# Side-chain replacements in a minibinder against an HMA domain-containing protein

An exposed stretch of β-sheet and its adjoining loop pose a mixed chemical problem: a binder must cover nonpolar side chains while accommodating the charges and backbone groups between them. The target here was an HMA domain-containing protein from Pseudomonadota, possibly represented by just one of its domains, and the binder was a helical design of 88 residues. All structures were modeled, and every binding effect is a prediction drawn from them.

Target sequence: MKIEILDIAGPITAEAAEAAGARLKALQGVQHVSFFDAPASLHARLEDIAPTRAELVAVLEQAGVRVEAPRHPHASGSCCGGCGS

Starting binder sequence: PSMADFMREHRRLSRRFRRVMRAAERGDAGLRELVLRQINLEEAFVHRMQAWVRANRISARTRRDYRRTSAMAQAHMIRLDPILMALN

Predicted complex (target, then binder):
């Protein structure tokens, strides 16, 4: 079990938070989603087989929720594997 | 409940958080469960406080206290997350 912590850029409405949460919960491998509004962030509890961080971010952006760049240094911003795979 | 009650509860959670962090430094047995339990307690605490804030009209001062207390609890969860990941 893993917890993905996503910092949310700017304030969002309760309606947007509910819609985003519902979309994330519909994904396979997402056990639980917690939204916090001060500061704005979302914590997703993930199973071993679960969406990647990038997939979670994409769903949030589709729901109108912008995600800040990750604060964790292990996300070095290294290449996305641009080896033509 | 009042904002003062939430703040008093979070002082207790902060003492517990420090014990968990010291247990992590020692490498105590059952650390994974201790870390996860602390994350769960901080999350449940913020959810209860957040629900209370949404259900009540609060002063600007109370809103400041809420924001500060919520940020402190989230900071604890952020610090516990990498410890949990290292124990998987």

The site comprised target strand residues K2, I3, I5, H32, S34, F35, F36, S41, H43 and R45, together with loop residues M1 and D37 to P39. The binder met it with helices 2 and 3. Each mutant carried a single replacement and was compared with the parent, meaning the best design at that point.

(1) L84F enlarged a leucine near the end of binder helix 3 that rested against target I3. The mutant was predicted to outperform the parent as a binder. F84 reached both M1 and I3 of the target, and binder M85 gained contact with target K2. Binder A71 formed a backbone hydrogen bond with target A38, while binder N88 lost its bond to the M1 backbone. The ring probably covered this nonpolar patch more fully than leucine. L84F was carried forward.

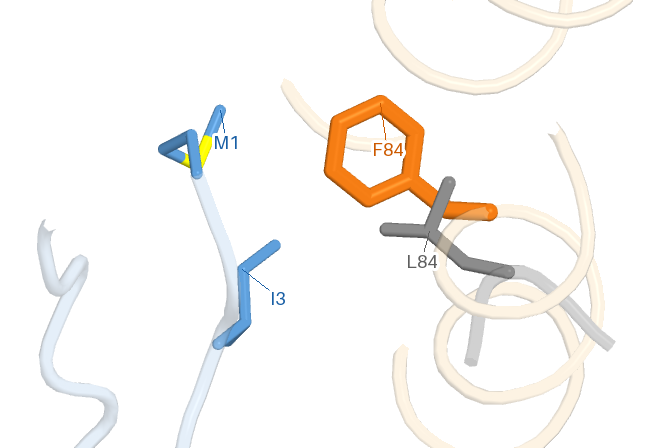
L84F beside target M1 and I3, with the old side chain in gray, the new one in orange and target residues in blue. In every panel, a dashed line is a polar contact in that particular model; a bond that most other predictions lack is treated as absent in the text.

(2) N40H exchanged a helix 2 asparagine, hydrogen-bonded to target R45, for histidine. The predicted grip on the target was far looser than before. H40 kept a hydrogen bond to R45 and also lay against it, but binder L36 lost contact with target M1. The bulkier ring may have displaced this end of the helix, although the contacts did not fully explain so large an effect.

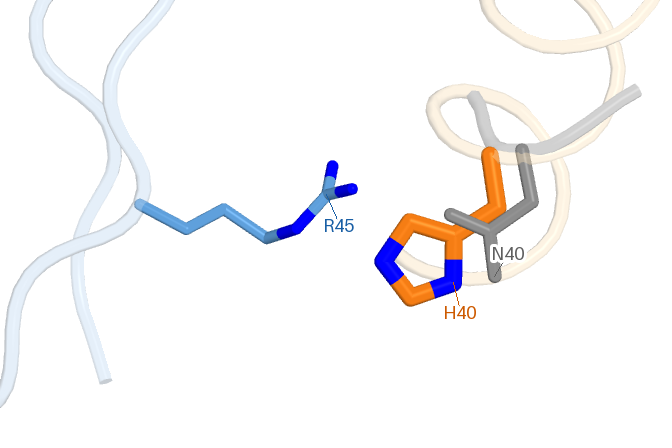
N40H beside target R45.

(3) M77E put a carboxylate in place of the helix 3 methionine that lay across target F36 and H43. Binding was expected to be much poorer. The mutant could not be placed reliably on the target, so its contacts were unknown. Burying a charge against the F36 ring would plausibly cost hydration while forfeiting methionine's nonpolar contact.

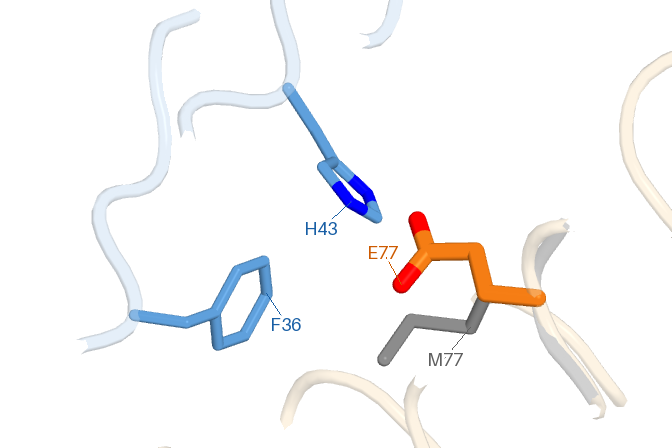
M77E with target F36 and H43, the mutant superimposed on the parent's pose.

(4) S70K lengthened a helix 3 serine that touched target A38 and hydrogen-bonded to its backbone. In summary, the prediction was a major setback. No dependable bound arrangement emerged. Lysine was probably too long to reproduce the serine's close-range bond in the space beside the target loop.

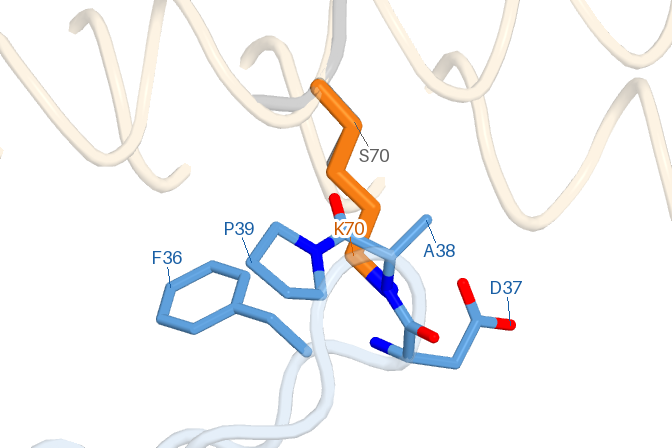
S70K with target F36, D37, A38 and P39, the mutant superimposed on the parent's pose.

(5) M77T placed a short, β-branched residue where the binder's methionine met target F36 and H43. With this replacement, the binder was predicted to underperform the parent by a wide margin. Its position on the target was again uncertain. Threonine is uncharged, so charge alone could not account for both results at this position; methionine's combination of reach and nonpolar character seemed to matter.

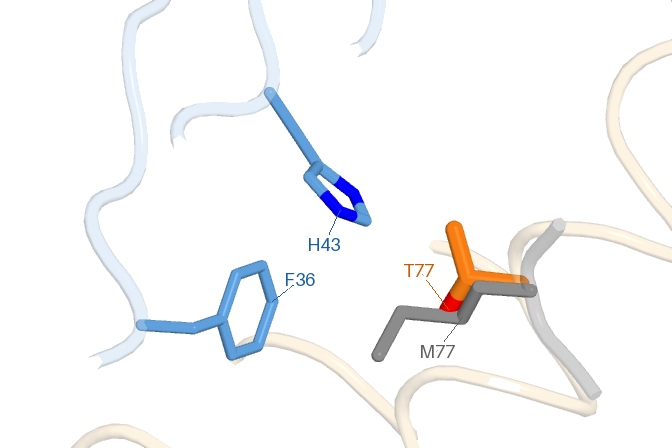
M77T with target F36 and H43.

(6) L36V shortened the helix 2 leucine that touched target M1. The parent was predicted to remain much the better binder. V36 held no consistent contact with the target, and a new contact between binder R54 and target A14 evidently did not compensate. Valine was probably too short to reach M1, and it also suits helices less well than leucine.

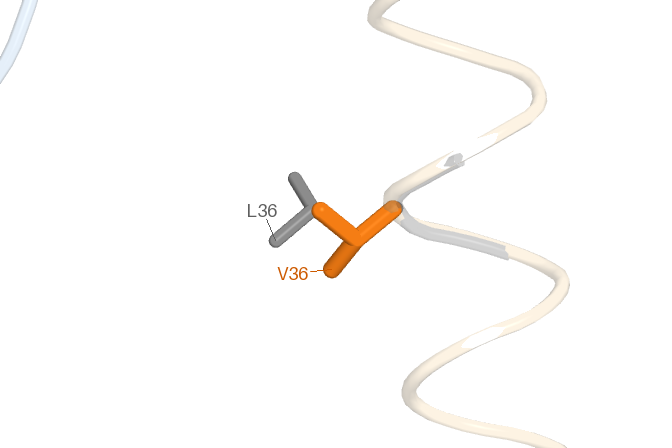
L36V with the parent superimposed on the mutant's pose and no target residue near enough to be drawn.

(7) Q74M removed the amide from a helix 3 glutamine that lay against target F36 and P39 and hydrogen-bonded to S41 and the backbones of A38 and P39. The mutant's modeled hold on the target was far weaker. M74 touched F36, A38 and P39 but made none of those bonds. Binder R67 and A71 also lost their interactions with target A38, and binder E43 lost its bond to target H32. Similar length was apparently insufficient without a polar tip to pair with the loop.

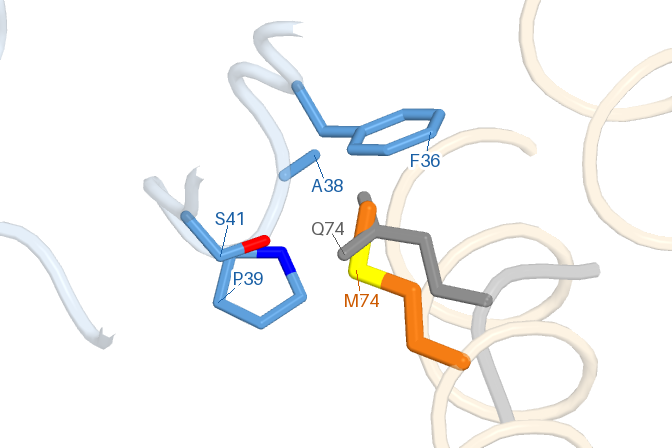
Q74M among target F36, A38, P39 and S41.

(8) E43P replaced a helix 2 glutamate that formed a salt bridge with target R45, hydrogen-bonded to H32 and S34, and touched S34 and F36. Binding was predicted to be much poorer. The model gave no trustworthy placement of the mutant. Proline removed the carboxylate and probably also distorted the helix, and these effects could not be separated.

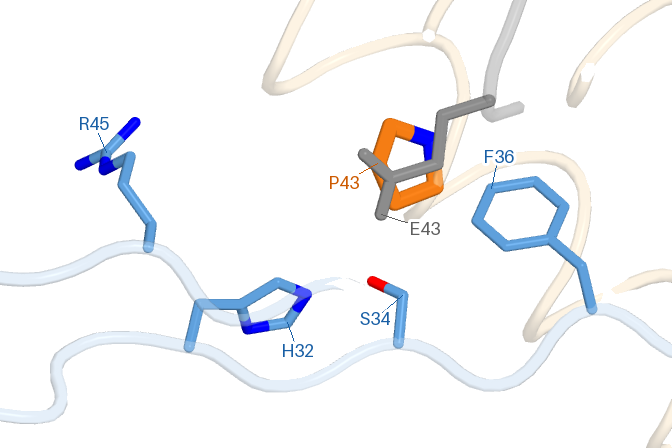
E43P with target H32, S34, F36 and R45.

(9) Y66F deleted the hydroxyl of a helix 3 tyrosine that hydrogen-bonded to target D37 and rested on A38. The computed result was a large setback. F66 touched both D37 and A38, but the hydrogen bond was gone. Elsewhere, binder R54 gained contact with target A14 and binder L36 lost target M1. The likely cost was leaving a carboxylate beside a ring that could no longer donate to it.

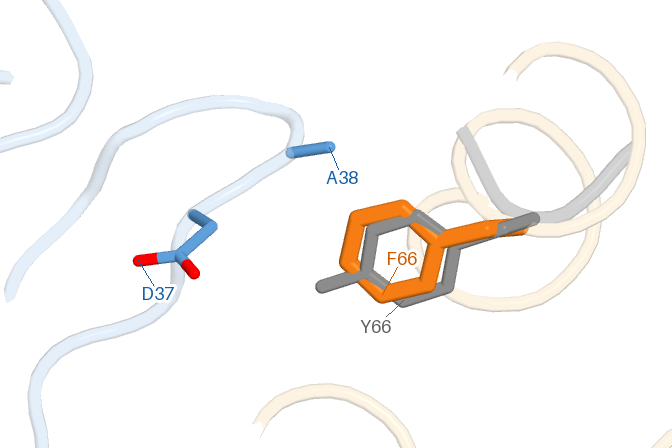
Y66F beside target D37 and A38.

(10) S70A removed the hydroxyl from the binder serine that touched target A38 and bonded to its backbone. Carrying alanine here, the binder was expected to fall far short of the parent. A70 preserved the touch but not the bond, and binder Q50 shifted its packing from target D37 to F36. Taken with S70K, this suggested that small size was not enough and that the position needed a short hydrogen-bonding group.

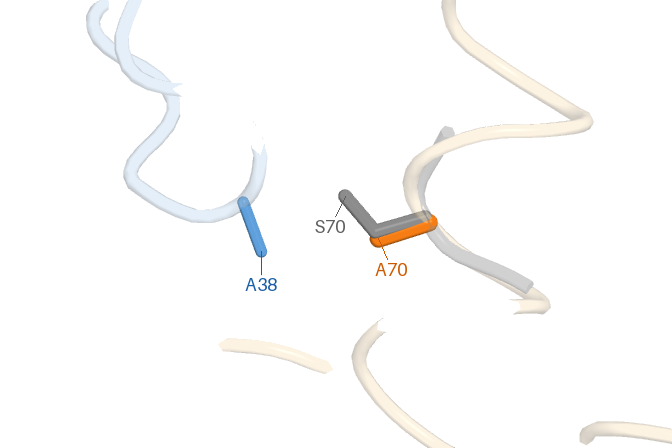
S70A beside target A38.

(11) Q74F substituted an aromatic ring for the binder glutamine that touched target F36 and P39 and bonded to A38, P39 and S41. The parent was predicted to be the better binder by far. The mutant's binding geometry remained unresolved. Like methionine, phenylalanine could not supply the amide's hydrogen bonds, and its rigid bulk may also have crowded the loop.

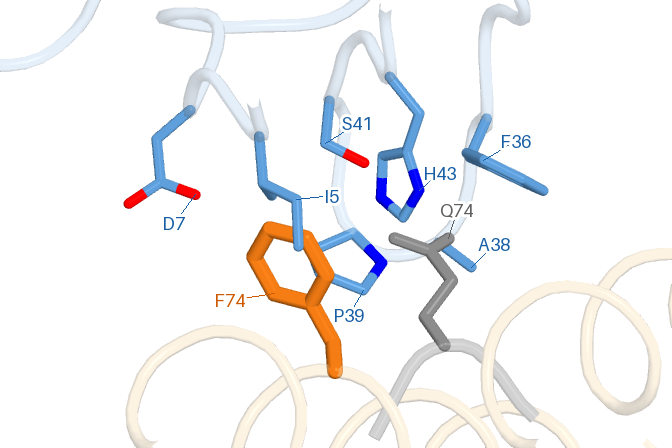
Q74F among target I5, D7, F36, A38, P39, S41 and H43.

(12) R67L exchanged a helix 3 arginine that touched target A38 for leucine. The predicted grip was much looser than the parent's. L67 still touched A38 and no other interaction changed, so the contacts left the result unexplained. Longer-range attraction between the arginine and target D37 was one possibility.

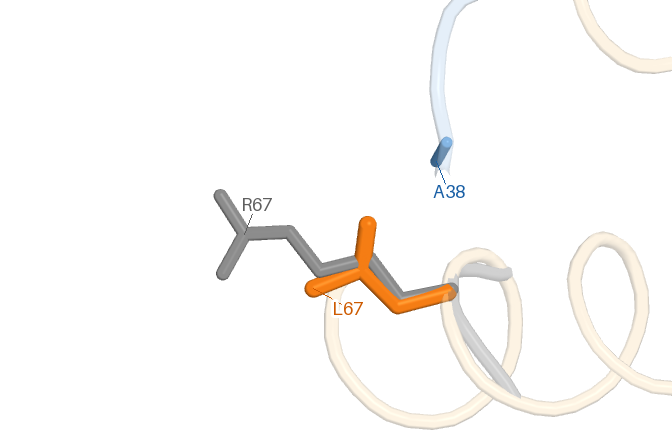
R67L beside target A38, with the parent superimposed on the mutant's pose.

(13) V46S made a smaller, polar residue of the helix 2 valine that met target F36. Binding was expected to be comparable. S46 still touched F36, although the backbone bond between binder A71 and target A38 disappeared. Binder E43, H47, Q74 and M77 also covered F36, which may have left this position a minor share of the work. The parent was retained.

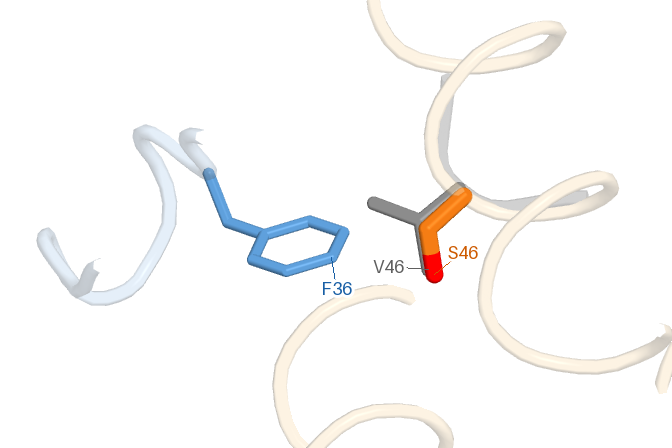
V46S beside target F36.

(14) Y66W introduced a larger ring in place of the binder tyrosine that bonded to target D37 and touched A38. The prediction amounted to a substantial setback. W66 lay against D37 and A38 without forming a hydrogen bond, while binder L36 and D81 lost target M1 and I5, respectively. Tryptophan has a donor, but apparently not in a usable position. Both replacements at this site thus pointed to the tyrosine hydroxyl.

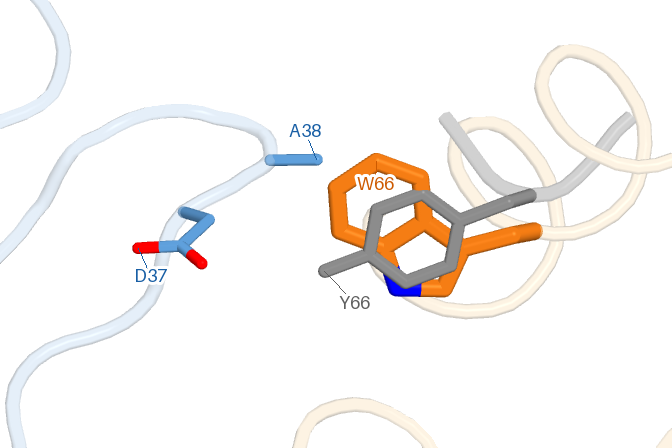
Y66W beside target D37 and A38.

(15) D81N converted a helix 3 aspartate that rested on target I5 into its neutral amide. With this replacement, the binder was predicted to outbind the parent. N81 hydrogen-bonded to the backbone of target I3 and touched both I3 and I5. The bonds from binder E43 to target H32 and from binder A71 to target A38 were lost, suggesting that neither was essential. An amide can donate to a backbone carbonyl and is easier to bury beside isoleucines than a carboxylate, which probably explained the gain. D81N was carried forward alongside L84F.

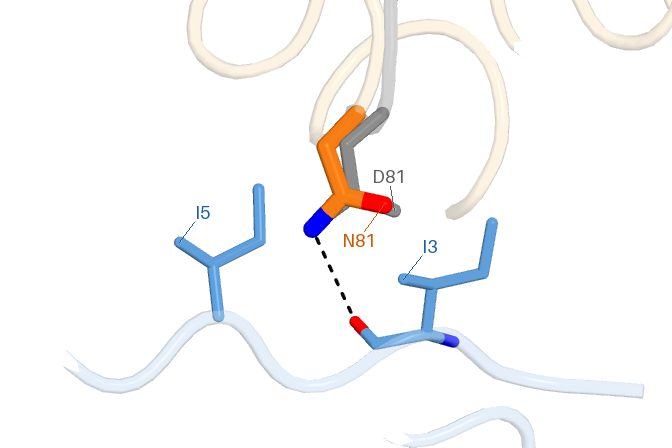
D81N beside target I3 and I5.

(16) I78V trimmed a methyl group from the helix 3 isoleucine that touched target I5. The mutant was predicted to roughly match its new parent. V78 maintained contact with I5, although binder Q74 lost its bond to target S41. Either branched side chain seemed sufficient here, and the backbone bonds of Q74 may have mattered more than the one to S41. The parent was kept.

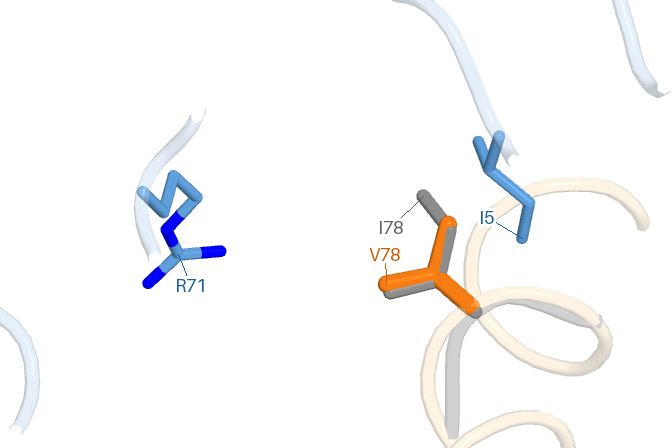
I78V with target I5 and R71.

The best design overall carried L84F and D81N. It was predicted to bind far better than the starting design, and its interface was modeled with confidence.

Final binder sequence: PSMADFMREHRRLSRRFRRVMRAAERGDAGLRELVLRQINLEEAFVHRMQAWVRANRISARTRRDYRRTSAMAQAHMIRLNPIFMALN

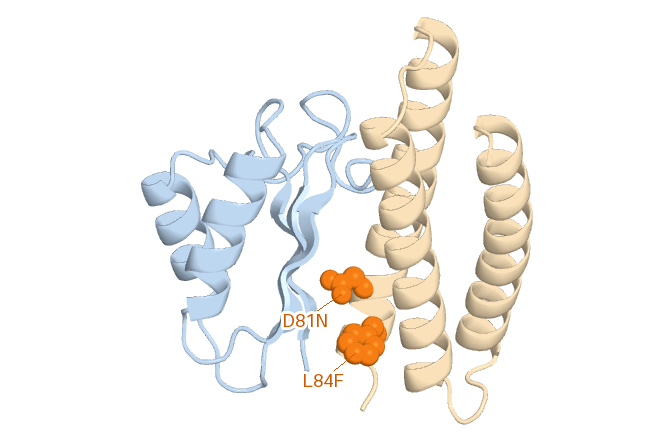
The final complex, with the target in pale blue, the binder in pale orange and the side chains that differ from the start as orange spheres.

Against target M1, I3 and I5, the predictions favored nonpolar coverage with adequate reach: an aromatic ring at binder position 84, leucine at 36, and isoleucine or valine at 78. At 81 they favored a neutral amide able to bond to the I3 backbone. Target F36 and H43 were best served by a long, nonpolar methionine at binder position 77, whereas 46 tolerated valine or serine.

Along the target's D37 to P39 loop, the predictions favored precisely placed polar groups: the binder's Y66 hydroxyl for D37, the small S70 hydroxyl for the A38 backbone, and the Q74 amide for the A38 and P39 backbones. Binder Q50 also bonded to the backbone here but was not varied. Arginine was preferred to leucine at binder position 67, and binder N40 and E43 were the preferred partners for target R45. The changes to avoid were trading the loop's hydrogen bonds for nonpolar contact, adding bulk at 40 or 70, shortening 36, placing a short or charged residue at 77, and putting proline in the middle of helix 2.